Designing a nanobody against a Bacillus cereus group protein

The target is a protein from the Bacillus cereus group, annotated as group-specific protein, and the sequence used here may be a single domain of it. The binding site spans a helix, the neighboring strands and several loops.

Target sequence: MEIEALIVQPKEDVLICNLPCTLEVFEGVLGGNVSLMDLPYGYVLICKENKGKQINKVILKRNIEDTFIVVKKDGETGSVMGVKEEKDLLVDIFSKEHIVEEDFDVLVNVLC

Starting nanobody: EVQLVESGGGLVQAGGSLRLSCVASGINSNVDFMAWYRQPPGNERDWVATILRPGIQYADSVKGRFTVSRDNAKNTLYLQMNSLEPEDTATYYCWDFVKDIWGQGTLVTVSS

In silico complex, binder last:
Amino acid sequence: MEIEALIVQPKEDVLICNLPCTLEVFEGVLGGNVSLMDLPYGYVLICKENKGKQINKVILKRNIEDTFIVVKKDGETGSVMGVKEEKDLLVDIFSKEHIVEEDFDVLVNVLC
Amino acid sequence: EVQLVESGGGLVQAGGSLRLSCVASGINSNVDFMAWYRQPPGNERDWVATILRPGIQYADSVKGRFTVSRDNAKNTLYLQMNSLEPEDTATYYCWDFVKDIWGQGTLVTVSS
């Protein structure tokens, strides 16, 4: 099963990729074991478990280092799922250097 | 129909160099979103490097010694391995993680 996900690299434009939805693929993209961080509206940030070496973004007052992936969780199952029609809005959000909770409010009209 | 074929492996003395190639073929093949993995004898696959267009990430154990490059005209991904150590002995695989396609592997043996 493939999902659309955002890949956010330091100092690069945000990428939208179709990825197989497996732990092995996420680990391959990120180069190591992964950890999850919840974001507003059911989005999830997948990042490396170990501390990185290059600050990428400041998200919800946390330094996020190195490359990370943005996906969504299914509210019923908790399973990772792809982003959908809102993906261009997500690109705009994750193109910022500093991301606060209010930046996600642009999604209300699309998700509701 | 997309295939990946690794080559360039062989026997080399410690401190030596090798260049591995991964050639992608088939309709719509590319080397944009790739990884190098290696599998030491009797062990699991270890991550070596991830190539995201245009970013490249390396495992700490190979950083500064290994370099990834691409030749888009030849649809080929390269892994230049310098200052080889016996611990680098492994079968090296390239992986198109978007299409979830692995090559057959090429064996690198580094003797003391």

Every structure and outcome here is computed rather than measured, with binding judged from predicted interfaces. Residues are numbered sequentially along each chain, not by an antibody scheme.

At the start, the binder's framework residue Y37 and CDR3 residues W95 and F97 rest on the target helix, while T50 and Q57 in CDR2 hydrogen-bond to its backbone. Binder F33 in CDR1 and L52 in CDR2 cover hydrophobic strand residues. Each variant is made from the best design so far, called the working design, and is compared with it.

The binder with T50L and Q57F is predicted to be a far weaker hit than the working design. Binder T50 and Q57 originally hydrogen-bond to the backbone of target G28 and V29, respectively. Neither new side chain can do so, which may explain the loss, although the variant has no reliable pose to inspect.

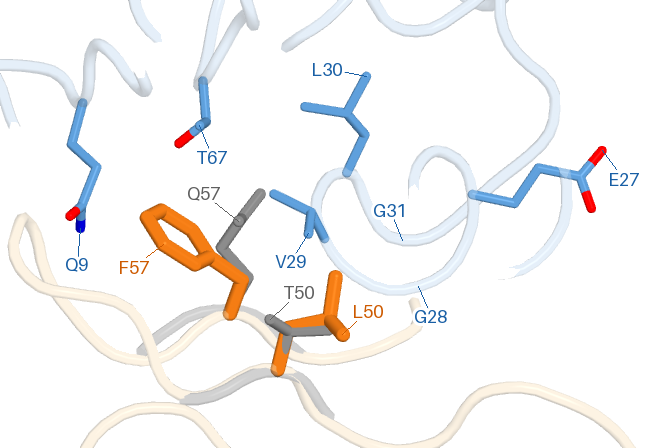
T50L and Q57F are overlaid on the earlier pose near target G28 and V29, with old side chains gray, new ones orange and target residues blue. Here and below, any dashes link polar atoms that lie close in one sampled model; some don't hold up in repeat predictions, and the text doesn't count them.

The F33Y, L52T variant is expected to leave the binder less able to bind the target. Binder F33 lies against target L15, and binder L52 against target I7 and Q9. The new contacts are uncertain, but both mutations bring a hydroxyl to a largely hydrophobic patch, where burying it could be costly.

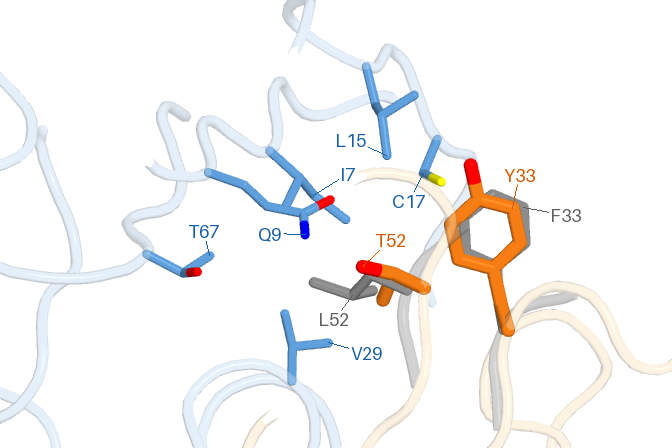
F33Y and L52T are overlaid on the earlier pose near target I7, Q9 and L15.

The Q57K, F97P variant's predicted affinity sinks far below that of the working design. It replaces a glutamine bonded to the backbone of target V29 and a ring covering target L19 and V29. Proline may also distort CDR3, but no dependable pose emerges, and the two effects cannot be separated.

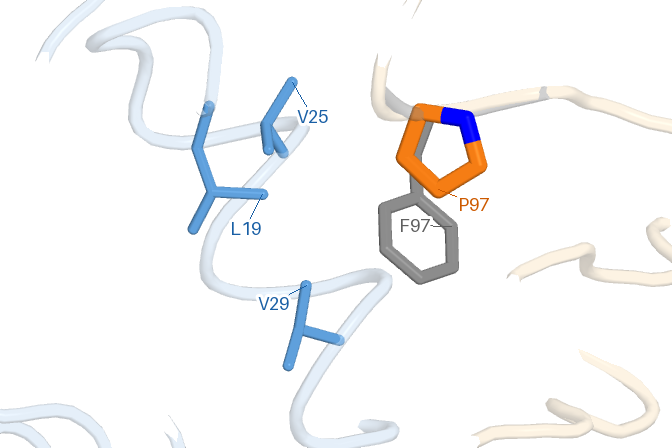
F97P is overlaid on the earlier pose near target L19, V25 and V29.

As a result of T50I and G55K, much of the predicted affinity is lost. Isoleucine keeps threonine's branched shape but lacks the hydroxyl that bonds to target G28. Lysine adds a long chain where binder G55 only grazes target Q9. Either could be responsible, and the variant's placement is unresolved.

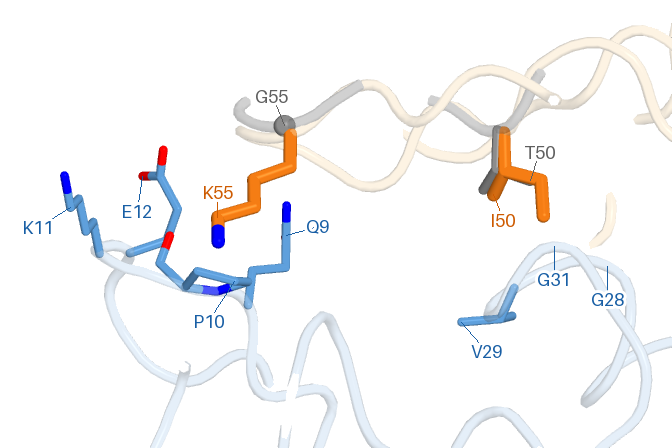
T50I and G55K are overlaid on the earlier pose near target Q9, E12, G28 and V29.

With L52P and G55Y, the binder is modelled as a much weaker hit. The leucine that meets target I7 and Q9 is gone, and no trustworthy new contacts can be assigned. Adding a proline while removing a glycine restricts the backbone twice, so CDR2 may lose its shape.

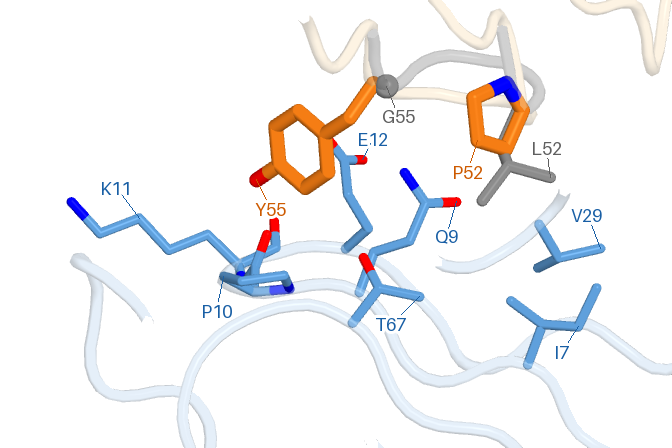
L52P and G55Y are overlaid on the earlier pose near target I7, Q9 and E12.

The N28G, F97P variant is predicted to be less able to bind. Binder N28, in CDR1, has no consistent contact with the target, so suspicion falls on losing the ring over target L19 and V29. The pose is uncertain, however, and glycine could matter by loosening CDR1.

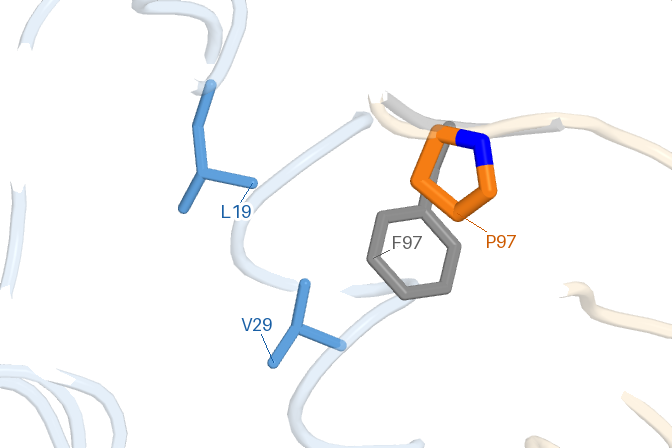
F97P is overlaid on the earlier pose beside target L19 and V29.

The L52I variant's computed affinity rises far above that of the working design. Isoleucine keeps the contacts with target I7 and Q9, and its backbone now hydrogen-bonds to that glutamine. Binder Y37 gains a bond to the backbone of target G28, while binder T50 shifts its bond from there to target V29. Branching closer to the backbone plausibly seats CDR2 better without sacrificing hydrophobicity. L52I is carried forward.

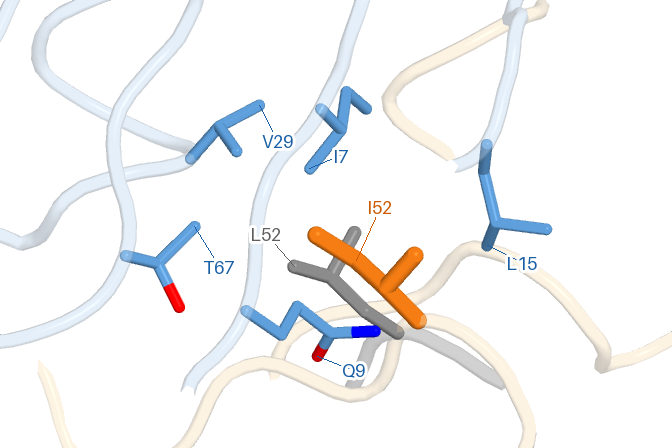
L52I is shown with target I7, Q9, L15 and V29.

T50V and W95G together cost a large part of the predicted affinity. Valine cannot make threonine's hydrogen bond to target V29, and glycine leaves nothing where tryptophan covers target V25 and G28. No convincing pose is found, perhaps because two holds on the helix go at once.

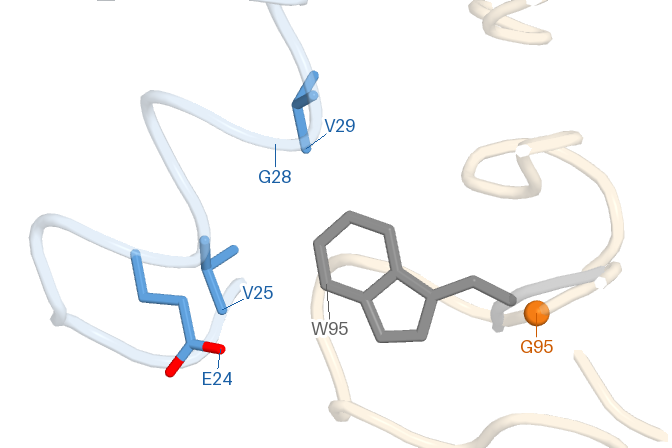
W95G is overlaid on the earlier pose near target E24, V25 and G28.

The binder with I52D and F97Y is computed to be a far weaker hit. Aspartate puts a charge where isoleucine meets target I7 and Q9, and tyrosine adds a hydroxyl near target L19 and V29. Both groups are costly to strip of water, a likely explanation even though the new arrangement is unknown.

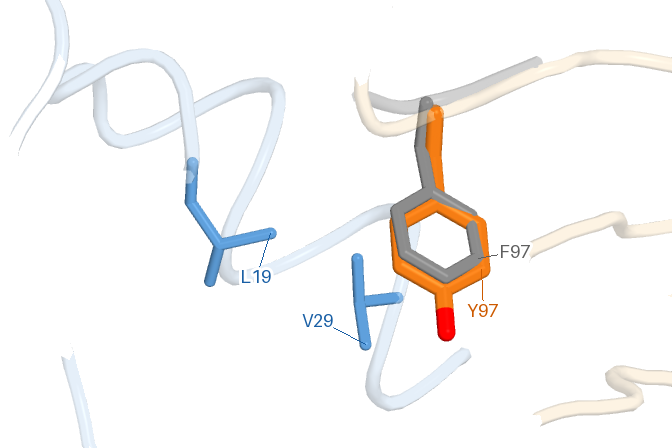
F97Y is overlaid on the earlier pose beside target L19 and V29.

The F97V variant is expected to leave the binder much less able to bind. Phenylalanine sits firmly against target L19 and V29, whereas valine only brushes these and target P20 and V25. Binder T50 also loses its hydrogen bond to target V29. Valine is hydrophobic, but it appears too short to fill this space.

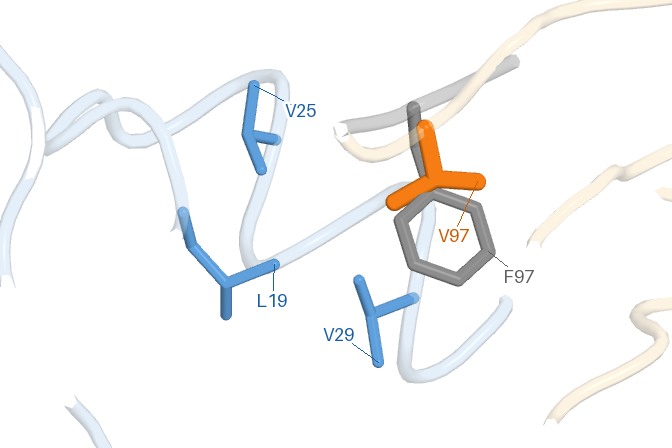
F97V is shown with target L19, V25 and V29.

The T50R, I52R variant's modelled affinity falls far below that of the working design. The original residues fit against target V29, I7 and Q9, each making a hydrogen bond. Two long, positive side chains probably crowd this patch and repel each other, and the binder cannot be placed reliably.

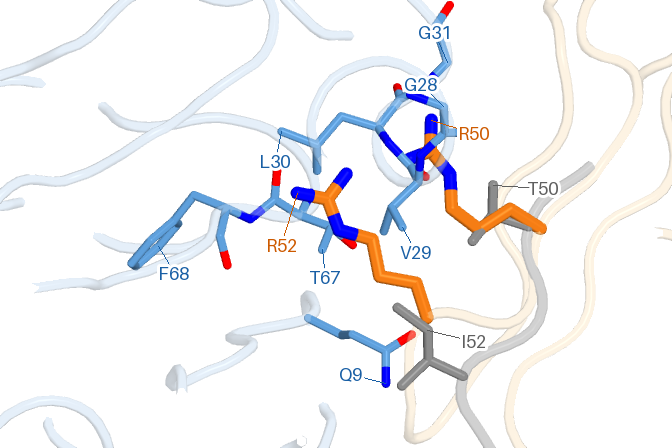
T50R and I52R are overlaid on the earlier pose near target Q9, V29 and T67.

As a result of Q57K, predicted affinity drops sharply. In the working design, binder Q57 hydrogen-bonds to target T67, whereas lysine lies against target D66 and forms a salt bridge with it. An added charge pair is no guarantee of improvement, and this one may not repay the loss of the neutral hydrogen bond.

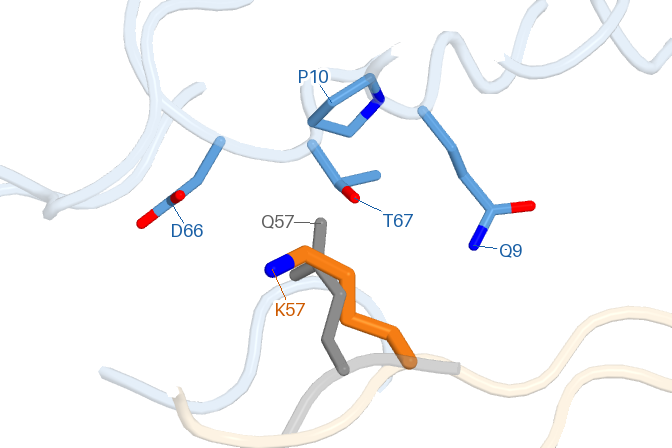
Q57K is shown with target D66 and T67.

With T50I and F97Y, the binder is predicted to be a much weaker hit. One mutation removes the hydroxyl that bonds to the backbone of target V29, and the other adds one to the ring covering target L19 and V29. The resulting contacts are unclear, but polarity seems mismatched at both positions.

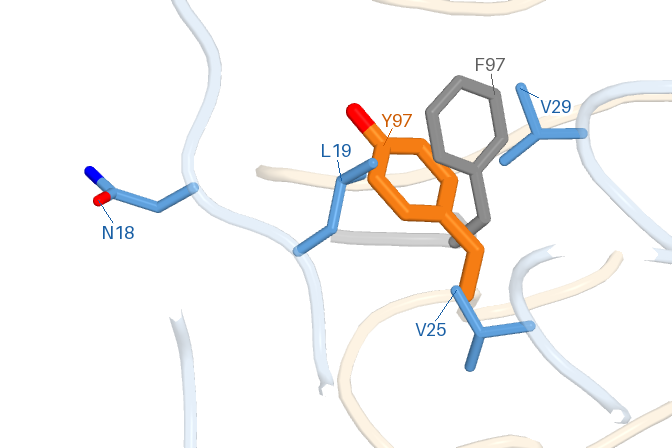
F97Y is shown with target N18, L19, V25 and V29.

The I56V, W95F variant is modelled as far less able to bind. In CDR2, valine gives up a faint contact with target Q9. In CDR3, phenylalanine meets target E24 in place of V25 and G28. Binder Y37 loses its hold on target G28, binder T50 moves its bond back to that glycine, and binder D100 settles on target V25, close to the like charge of target E24. The smaller ring may let the binder slip along the helix, though neither mutation is tested alone.

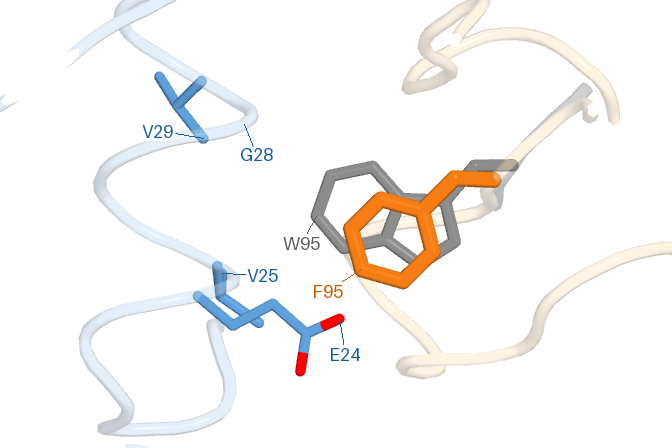
W95F is shown with target E24, V25 and G28.

The G55S variant's expected affinity sinks far below that of the working design. Glycine lightly touches target Q9 and E12, and serine makes fuller contact with the latter, so the contacts do not explain the loss. One possibility is that this CDR2 turn needs a backbone shape that only glycine adopts easily.

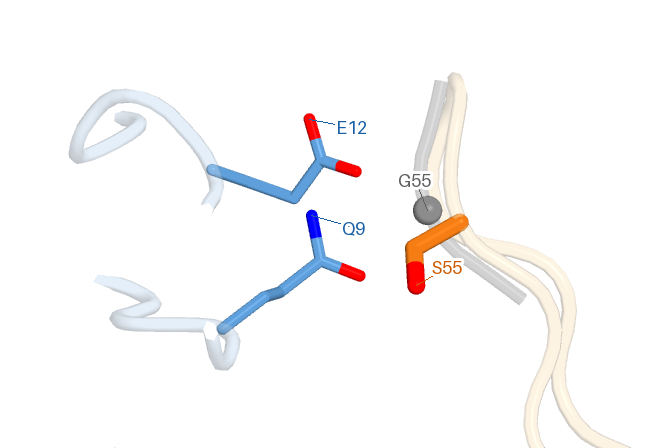
G55S is shown with target Q9 and E12.

As a result of R53L and P54R, predicted affinity is gained. In CDR2, binder R53 scarcely reaches target L15, while leucine makes a proper hydrophobic contact with it. Binder P54 simply rests against target E12, while arginine forms a salt bridge there. Each new side chain suits its partner, and either or both may account for the gain. The pair joins L52I in the working design.

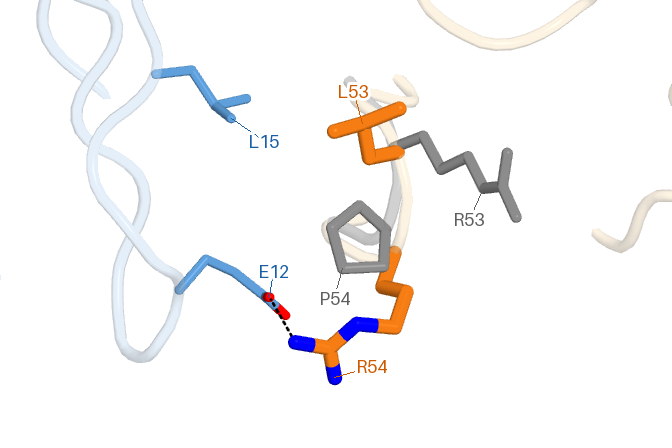
R53L and P54R are shown with target E12 and L15.

The binder with R54P and F97L is predicted to be a comparable hit to the working design. Restoring proline trades the salt bridge with target E12 for simple packing, and leucine meets target G28 and V29 where phenylalanine covered L19 and V29. Binder F33 replaces binder L53 against target L15, and binder I52 reaches target V29. Gains may offset losses, and position 97 apparently need not be aromatic. Neither mutation is kept.

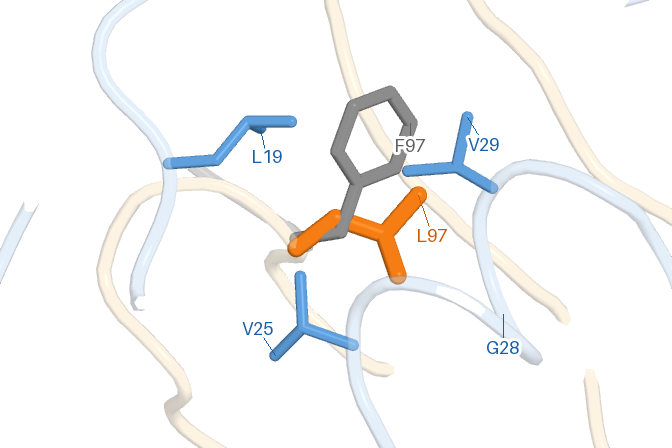
F97L is shown with target L19, G28 and V29.

The R54M, G55Y variant is expected to leave the binder far less able to bind. Methionine gives up the salt bridge with target E12 and finds no lasting partner. Tyrosine lies against target Q9 and P10, making more contact than glycine does, but this seemingly cannot make up for losing the charge pair, the flexible turn or both.

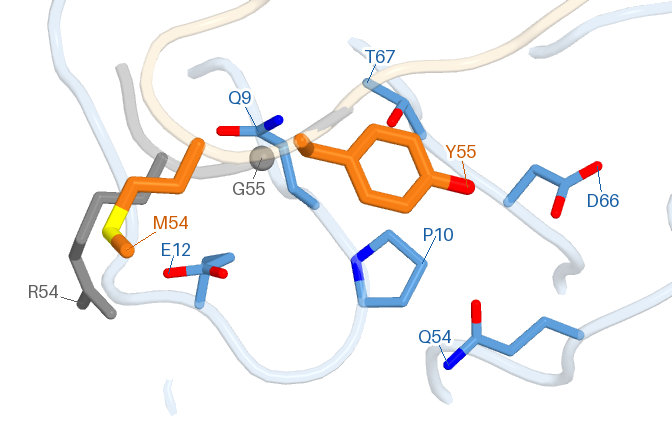
R54M and G55Y are shown with target Q9, P10 and E12.

The F97I, V98S variant's predicted affinity rises above that of the working design. Binder position 97 moves from target L19 and V29 to V25 and V29, while serine, like valine before it, only skims the strands around target N18 and P20. Binder F33 gains contacts with target I7, L19 and V29, and binder T50 stops packing against that valine. Isoleucine may hold the helix while making room for binder F33, although serine's share is not isolated. Both mutations are kept.

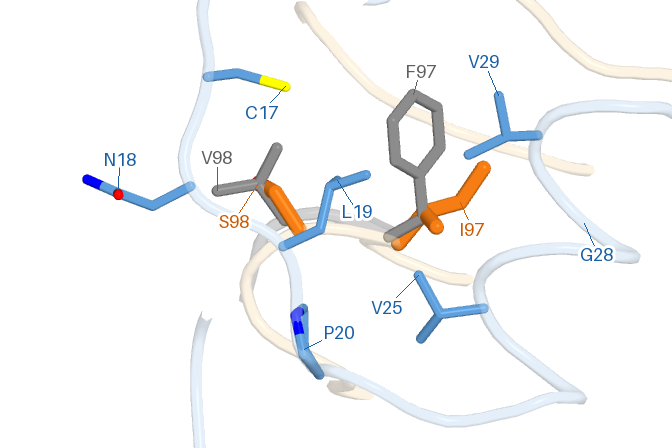
F97I and V98S are shown with target N18, L19, P20, V25 and V29.

The best design overall carries L52I, R53L, P54R, F97I and V98S. It is predicted to bind far better than the starting nanobody, and its interface is modelled with confidence.

Final sequence: EVQLVESGGGLVQAGGSLRLSCVASGINSNVDFMAWYRQPPGNERDWVATIILRGIQYADSVKGRFTVSRDNAKNTLYLQMNSLEPEDTATYYCWDISKDIWGQGTLVTVSS

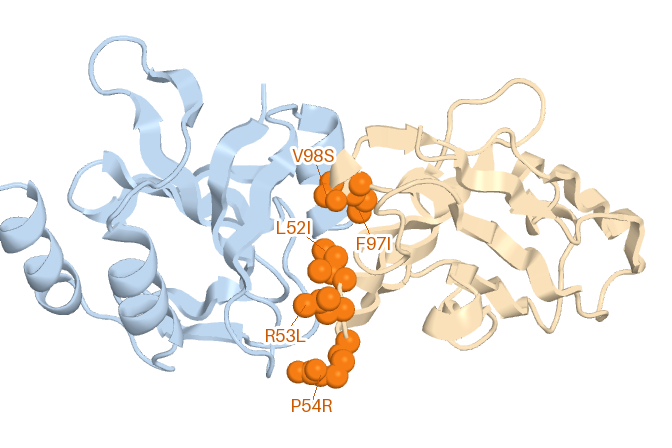
The final complex shows the target in pale blue and the binder in pale orange, with side chains that differ from the start as orange spheres.

Against this target, the predictions favor a closely fitted hydrophobic center. Binder F33 covers target I7, L15, C17, L19 and V29, with binder L53 also on target L15 and binder W95 on target E24 and V25. Isoleucine at binder position 52, touching target Q9 and V29, is the one improvement traced to a single mutation. Binder position 97 suits a hydrophobic side chain large enough to reach the helix: isoleucine appears in the best design, and phenylalanine and leucine are accommodated.

Around this center, the predictions favor neutral hydrogen-bonding residues at binder positions 50 and 57, where threonine and glutamine meet the backbone of target G28 and V29 in the final model. Charge pairs lie on the target's loops, joining binder R54 to target E12 and binder D60 to target K53. That last pair, like binder W47 against target G31, is present from the start and is not tested by mutation.

On the binder, the predictions argue against valine at 97, lysine at 57 and replacing glycine at 55. Less directly, because the evidence comes from paired mutations, they also disfavor replacing T50, shrinking W95, and putting proline or polar groups into the hydrophobic center.